# An antibody Fv against a bacterial PqqD family protein

The target was a bacterial PqqD family protein, possibly a single domain of it.

Target sequence: MSTVMGKRVKKVSQNYMDTVMHHNPEYKWSVNEDGIVVIDVINKGIHHKIAQKFFHKPETSHISLDKHGSKLWISIDGSKTVYDILNIMSDAFPDEKKYMLNRVIAFMQTLQNNKFIYADTNKKQQ

Starting Fv: VH: QVQLVQSGAEVKKPGASVKVSCKASGYNFLYDLVNWVRQAPRQGLEWMGMIDPEDGETRYAQKFKDRVTMTRDTSTSTVYMELSSLRSEDTAVYYCARDNILDILKGQREYWGQGTLVTVSS VL: DIVMTQTPLSLSVTPGQPASISCRSSESLVLFVNFNFLYWYLHKPGQPPQLLIYLASKRASGVPDRFSGSGSGTDFTLKISRVEAEDVGVYYCMQDKKLPFTFGGGTKVEIK

The predicted pose of the binder on its target:
Amino acid sequence: MSTVMGKRVKKVSQNYMDTVMHHNPEYKWSVNEDGIVVIDVINKGIHHKIAQKFFHKPETSHISLDKHGSKLWISIDGSKTVYDILNIMSDAFPDEKKYMLNRVIAFMQTLQNNKFIYADTNKKQQ
Amino acid sequence: QVQLVQSGAEVKKPGASVKVSCKASGYNFLYDLVNWVRQAPRQGLEWMGMIDPEDGETRYAQKFKDRVTMTRDTSTSTVYMELSSLRSEDTAVYYCARDNILDILKGQREYWGQGTLVTVSS
Amino acid sequence: DIVMTQTPLSLSVTPGQPASISCRSSESLVLFVNFNFLYWYLHKPGQPPQLLIYLASKRASGVPDRFSGSGSGTDFTLKISRVEAEDVGVYYCMQDKKLPFTFGGGTKVEIK
């Protein structure tokens, strides 16, 4: 699994792979009885517009992820690196490895760009 | 520029094999997967399988898995699709197409080979 | 396998008029929450397939804005706002969410 895709992982720096990701606390979430993550989105302001655009769901206060998205979201716990998360996803979905891991990276970058998650910024304080 | 150049048309008898080549240029051959897709006369597009040129790993559609072999030669940036035990139903144009796996949220299979007509006739 | 069903099988369209093609998948093409791994191709005789739409709604490079894709989950639509002579061919939807990758049966578009 160190082969976290060898040459086929999206061209990202080693610094990115070592990055620890955090959920944005403005987005509350829970896990339903089927193990699916449901994200609570405030129906106002910029967060509403971002959720509508990103999740393709107008005026929705509760967004259900799929099982891949749920596994990914739960893996982001403020202690695991991007590399750790990719290994978790590869172990959970081994038959889809060739496409899944690059899709995970792309989804994480999209989540980060839209402020659903953020990177540990302790290096900025130096 | 990305380019996929396939070998020329072939005429085969039932029971024979055919090996079609697809030479890639204009990108890092090892980074992207190659799909094989065919179209029989008056029929739709049909995915046959794919190969990862980096390690040679393949995935085949169930319909073809016992008759198809996909290989690559990294020194020439070329992938091959070999179909054995040919039948008249295998008469088709065979295409290779590139997936840009590193930009998975962009267009996929934007670049195709020109196609190779394989005719199987008794 | 994910079955992709296109309707209609063929269209005959007066030049300049709109066309609409439907694609339905046997299971959801959504991954994570918001990515629909659905693609539209135009296949003209003597040419390889041309990518028109990726991820259900995004136009490929060089594709005119008269082409648009919409839909999510299991129901998808390709629209051509004004059909031109160069748009003649067979249109295919395709999914790459799950192996094996599968195409719809195709929709032939002709000018009447």

Nothing was measured in a laboratory: both the structures and the effect of each substitution were computed. Binder residues are marked VH or VL, unmarked residues belong to the target, and numbering is sequential along each chain.

The starting design sat on a largely helical, basic surface. In CDR-H2, VH Asp52, VH Glu54, VH Asp55 and VH Glu57 formed salt bridges with Arg8, Lys98 or both. Side chains from both domains surrounded Tyr99. VL Phe32 lay among His68, Arg103, Phe107 and their neighbours, while VL Asp96 paired with Arg103.

## Round 1: VH L105F and VL F32I

If tested, this pair was predicted to come out far behind the starting design. VH Leu105 had rested on Ala106, and VL Phe32 had filled a broad site including Leu72, Met100 and Phe107. The variant could not be placed reliably. Branched isoleucine may have been a poor substitute for a flat ring, but neither substitution was isolated.

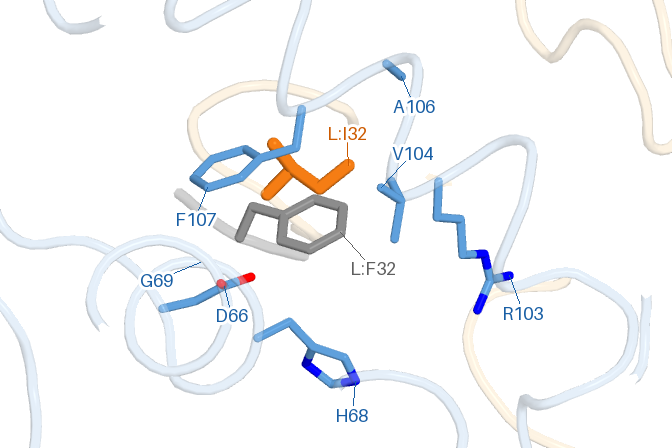
VL F32I near Asp66, His68, Arg103 and Phe107, with the old side chain gray, the new one orange and target residues blue. Dashes in these pictures mark polar contacts in a single prediction; the text counts only contacts that most of the models share.

## Round 2: VH E54Q/D55F and VL F37S

This variant's predicted affinity was far lower than the running best's. It removed carboxylates that had paired with Arg8 and Lys98, along with a ring that had lain against Arg103. No dependable pose emerged, and any of these losses could have mattered.

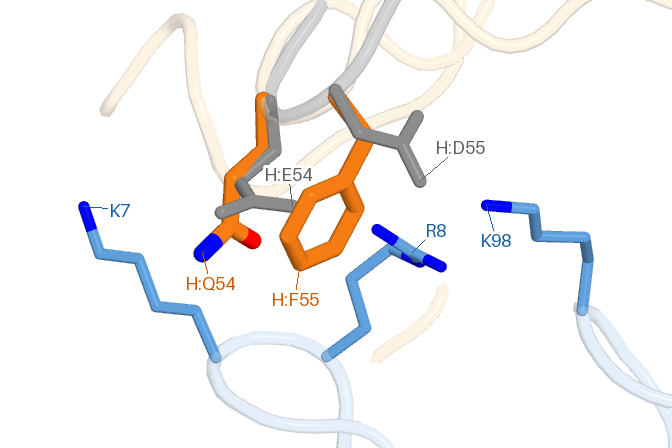
VH E54Q/D55F beside Lys7, Arg8 and Lys98, with the variant laid onto the earlier pose.

## Round 3: VH I104T and VL F32Y/D96Q

The prediction made this combination a heavy loser for binding. VH Ile104 had touched Tyr99, Asn102 and Arg103, and threonine offered less nonpolar surface. VL Gln96 lacked the charge that had paired with Arg103, while VL Tyr32 added a hydroxyl to a closely surrounded ring. The resulting pose was too uncertain to interpret.

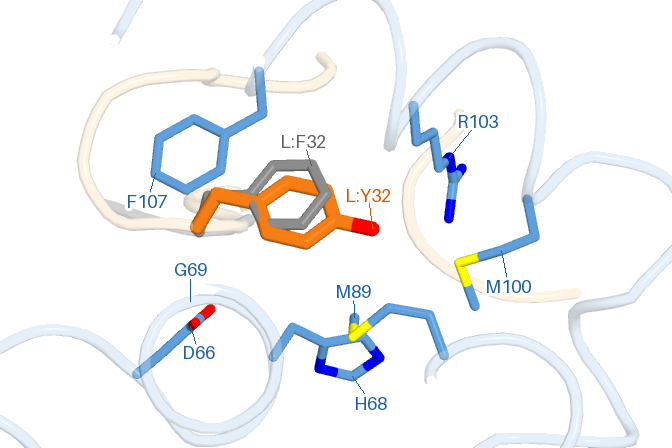
VL F32Y among Asp66, His68, Met89, Arg103 and Phe107.

## Round 4: VL F32Y

With this substitution alone, predicted binding went up, and the variant became the running best. Tyrosine kept the backbone hydrogen bond to Asp66 and the packing against His68, Arg103 and Phe107. It gave up several other contacts but reached Met89, and VL Val33 gained a backbone hydrogen bond to Asp66.

The longer, polar-tipped ring may have seated the loop better. The result also implicated VH I104T, VL D96Q or both in the preceding loss.

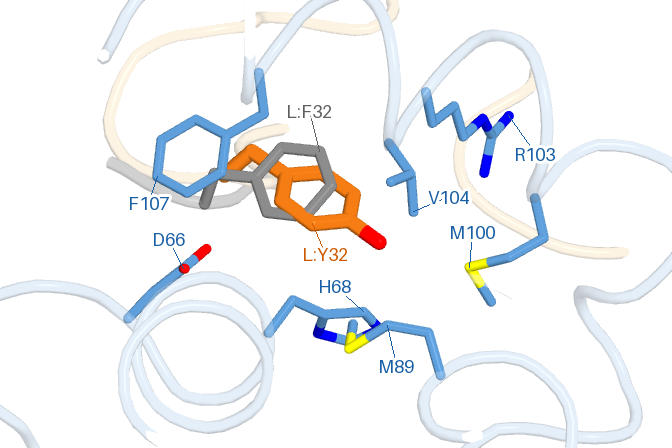
VL F32Y beside His68, Met89, Met100, Arg103 and Phe107.

## Round 5: VH Y31D

In silico, VH Y31D left affinity about the same, and it was not kept. Aspartate preserved the backbone hydrogen bond to Arg8 and added a salt bridge with Lys11, while VH Glu54 lost its bond to the Lys7 backbone. The new ion pair may only have repaid that loss and the cost of shedding water.

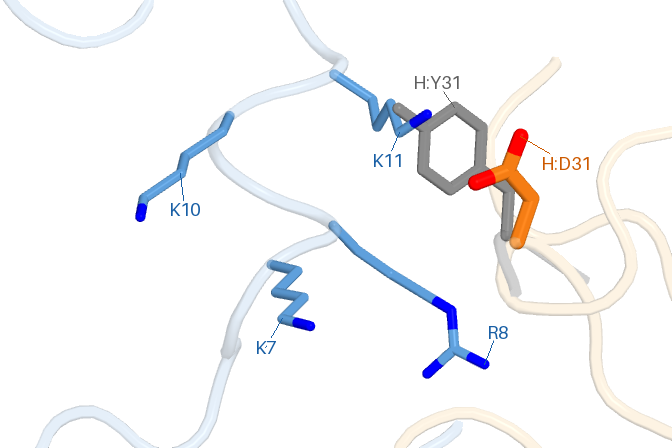
VH Y31D near Lys7, Arg8, Lys10 and Lys11.

## Round 6: VH D103Y and VL L31D/D96T

These substitutions were expected to weaken binding greatly. VH Asp103 had only grazed Asn102, VL Leu31 had leaned on His68, and VL Asp96 had bonded to Arg103 through its backbone. Placing a charge at a packing position or removing one near Arg103 could have hurt, but no reliable pose distinguished the possibilities.

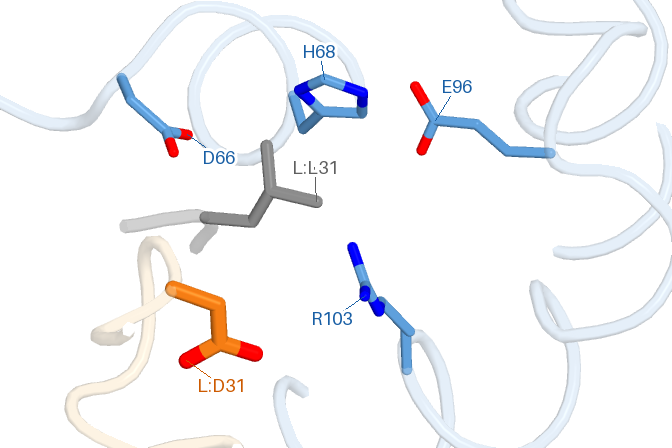
VL L31D near Asp66, His68, Glu96 and Arg103.

## Round 7: VH I101L/L102T

If tested, this pair was expected to finish ahead of the running best, and both substitutions were carried forward. VH Leu101 still touched Arg8, exchanging its predecessor's backbone hydrogen bonds to Asn102 for packing against Lys98 and Tyr99. VH Leu102 had touched Lys11 and the target's Leu101; threonine instead met Arg8 and Lys11 and hydrogen-bonded to the latter. A small hydroxyl-bearing side chain plausibly suited this basic helix. VH Arg59 also gained a salt bridge with Asp95.

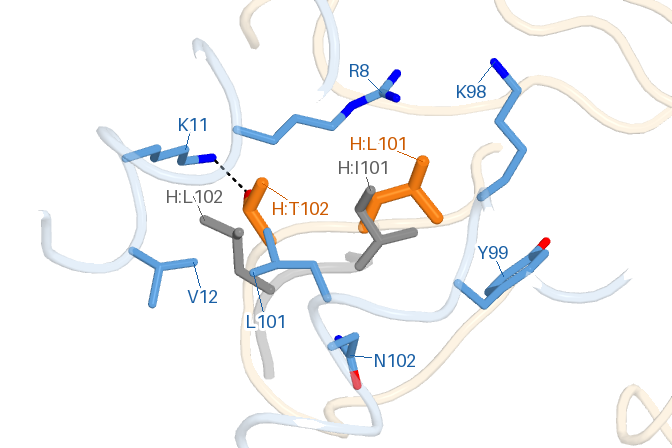
VH I101L/L102T among Arg8, Lys11, Lys98, Tyr99 and Asn102.

## Round 8: VH E54S/I104P and VL D96K

Modelled affinity for this variant was lower than for the running best. VH Ser54 loosened the contact with Val4, and VH Pro104 kept Asn102 and Ala106 but lost Ile105. VL Lys96 retained the backbone hydrogen bond to Arg103 while replacing the salt bridge with a like charge. That reversal was a plausible cause, though not an isolated one.

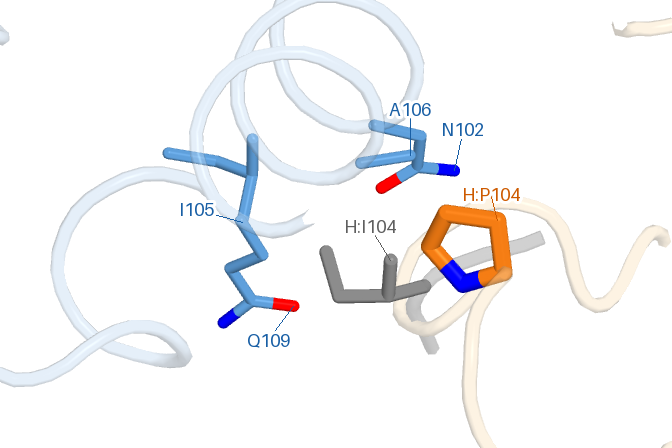
VH I104P beside Asn102, Ile105, Ala106 and Gln109.

## Round 9: VL Y32M

VL Y32M was a predicted loser for binding, by a wide margin. Methionine touched the same residues as tyrosine, so its contacts alone did not explain the drop, although VL Asp96 lost its salt bridge with Arg103. A rigid aromatic ring may have supported that arginine better than a flexible chain could.

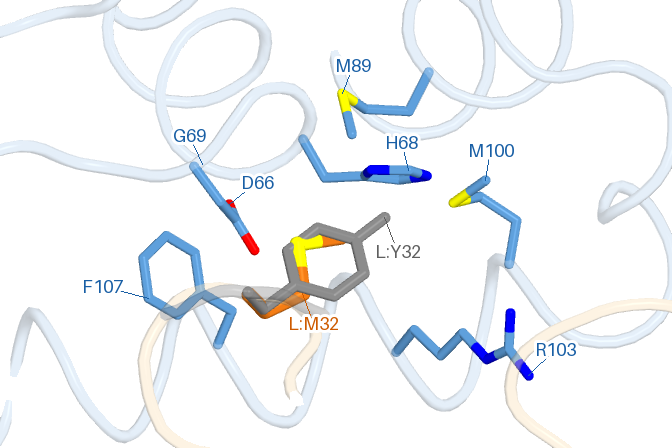
VL Y32M among Asp66, His68, Met89, Arg103 and Phe107.

## Round 10: VL N34I

When VL N34I was made, computed binding stayed put, as did the running best. Asparagine had lacked a steady partner, whereas isoleucine reached Phe54, Phe107 and Thr110. Losses elsewhere, including the salt bridge from VH Arg59 to Asp95, may have offset this nonpolar contact.

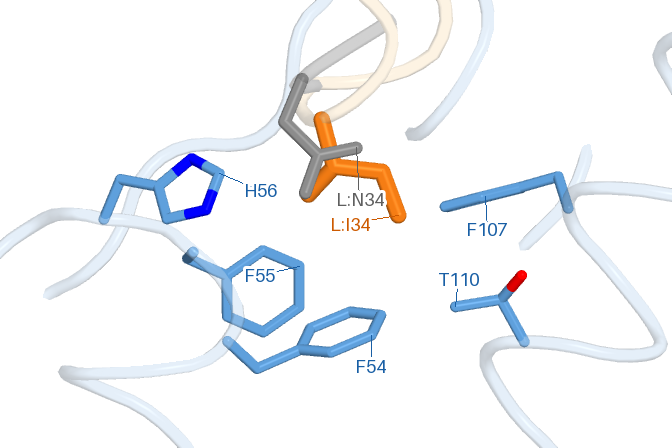
VL N34I near Phe54, Phe55, Phe107 and Thr110.

## Round 11: VH D99E and VL D96Y

In silico, this pair lowered affinity. VH Asp99 had both packed against Tyr99 and hydrogen-bonded to it, but the longer glutamate scarcely met it. VL Tyr96 gained contact with Tyr99 at the price of the Arg103 salt bridge. The added packing apparently did not make up for the lost polar interactions.

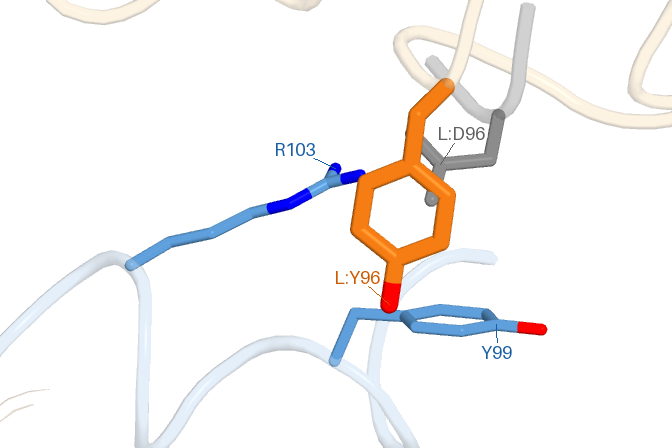
VL D96Y beside Tyr99 and Arg103.

## Round 12: VH E54S and VL N34I/F37Y

This combination was expected to improve binding, and it became the running best. VH Ser54 maintained contact with Val4, VL Tyr37 stayed against Arg103, and VL Ile34 added Phe54 and Thr110. VH Thr102 also reached Val12. Because VL N34I alone had been neutral, the gain probably required at least one of its companions, but the contacts did not reveal which.

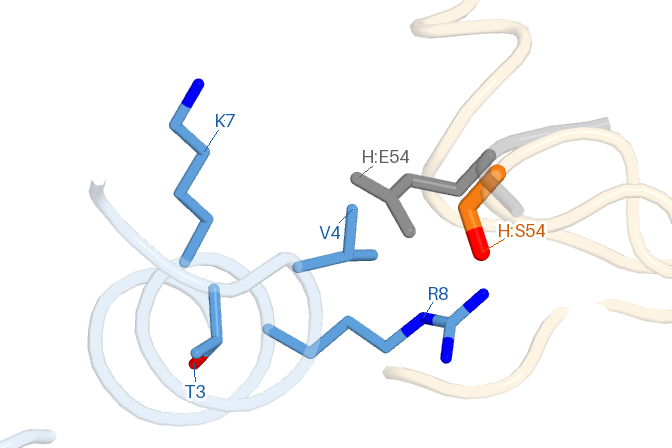
VH E54S near Thr3, Val4, Lys7 and Arg8.

## Round 13: VH G107E

If tested, VH G107E was predicted to fall behind the running best. Neither glycine nor glutamate touched the target steadily, yet VH Leu30 and VH Tyr31 lost contacts with Arg8, and VH Leu33 lost Tyr99. The effect seemed indirect, perhaps because glycine allowed a CDR-H3 conformation that glutamate disfavoured.

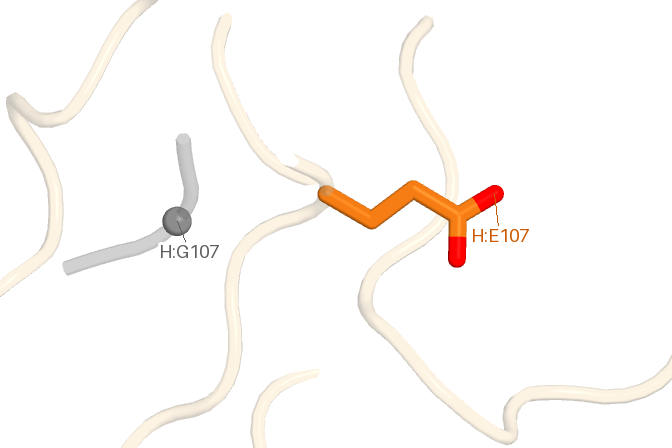
VH G107E, with the old binder laid onto the new pose and no target residue close enough to draw.

## Round 14: VH L101I

This reversion had a predicted affinity similar to the running best's, and leucine stayed. Isoleucine kept Tyr99 and traded Lys98 for Arg8. Either isomer evidently served, suggesting that VH L102T had supplied most of the gain in round 7, although the background had since changed.

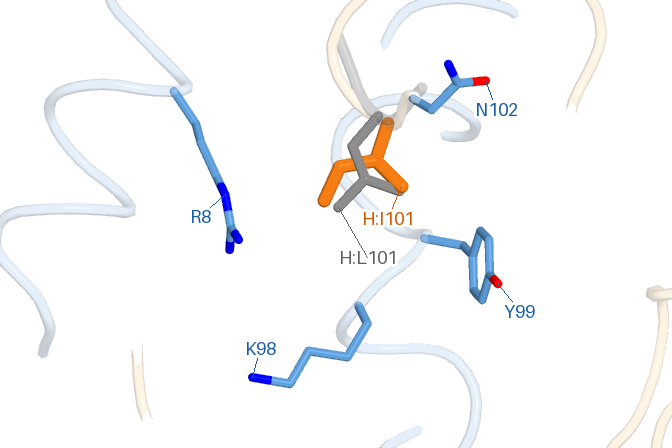
VH L101I among Arg8, Lys98, Tyr99 and Asn102.

## Round 15: VH L30T and VL V33G

The prediction marked this pair as a severe loser for binding. VH Thr30 lacked leucine's backbone hydrogen bond to Arg8. VL Gly33 kept its backbone bond to Asp66 but surrendered valine's packing against Phe55, Leu65 and Phe107. Uncovering that hydrophobic patch was a likely cost, though the two effects were not separated.

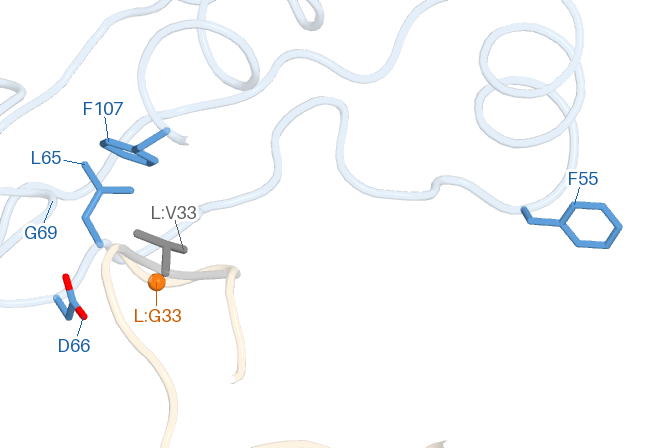
VL V33G near Phe55, Leu65, Asp66 and Phe107.

## The best design and the target's preferences

The best design came from round 12 and was predicted to bind far better than the start. It carried VH E54S/I101L/L102T and VL F32Y/N34I/F37Y.

Final Fv: VH: QVQLVQSGAEVKKPGASVKVSCKASGYNFLYDLVNWVRQAPRQGLEWMGMIDPSDGETRYAQKFKDRVTMTRDTSTSTVYMELSSLRSEDTAVYYCARDNLTDILKGQREYWGQGTLVTVSS VL: DIVMTQTPLSLSVTPGQPASISCRSSESLVLYVIFNYLYWYLHKPGQPPQLLIYLASKRASGVPDRFSGSGSGTDFTLKISRVEAEDVGVYYCMQDKKLPFTFGGGTKVEIK

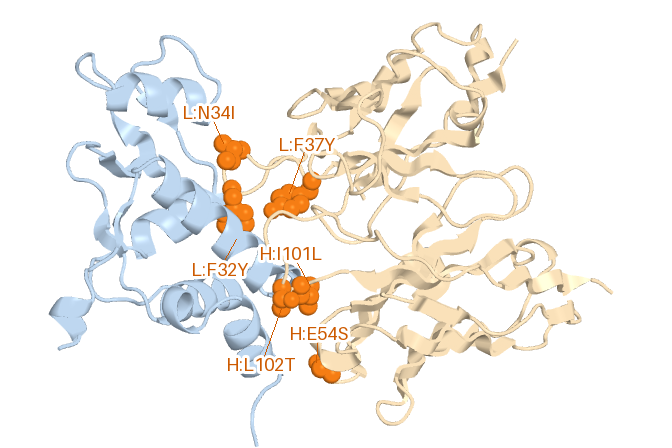
The final complex, with the target pale blue, the binder pale orange and side chains that differ from the start as orange spheres.

The predictions favoured an aromatic ring at VL 32, with tyrosine the best tried, against His68, Met89, Arg103 and Phe107. The best design supported it with nonpolar side chains at VL 33 and 34, a ring at VL 37 and aspartate at VL 96 for Arg103. Every replacement of that aspartate fared worse, though always in company with other substitutions.

On VH, the favoured arrangement had acids at 52, 55 and 57 around Lys98, aspartate at 99 for Tyr99, leucine or isoleucine at 101, threonine at 102 for Lys11, and isoleucine at 104. VH 54 did not need a charge, and an extra salt bridge from VH 31 brought no predicted gain.

The clearest things to avoid were losing the ring at VL 32 and placing glutamate at VH 107. Combined substitutions also argued, less directly, against stripping nonpolar side chains from VL 31 and 33.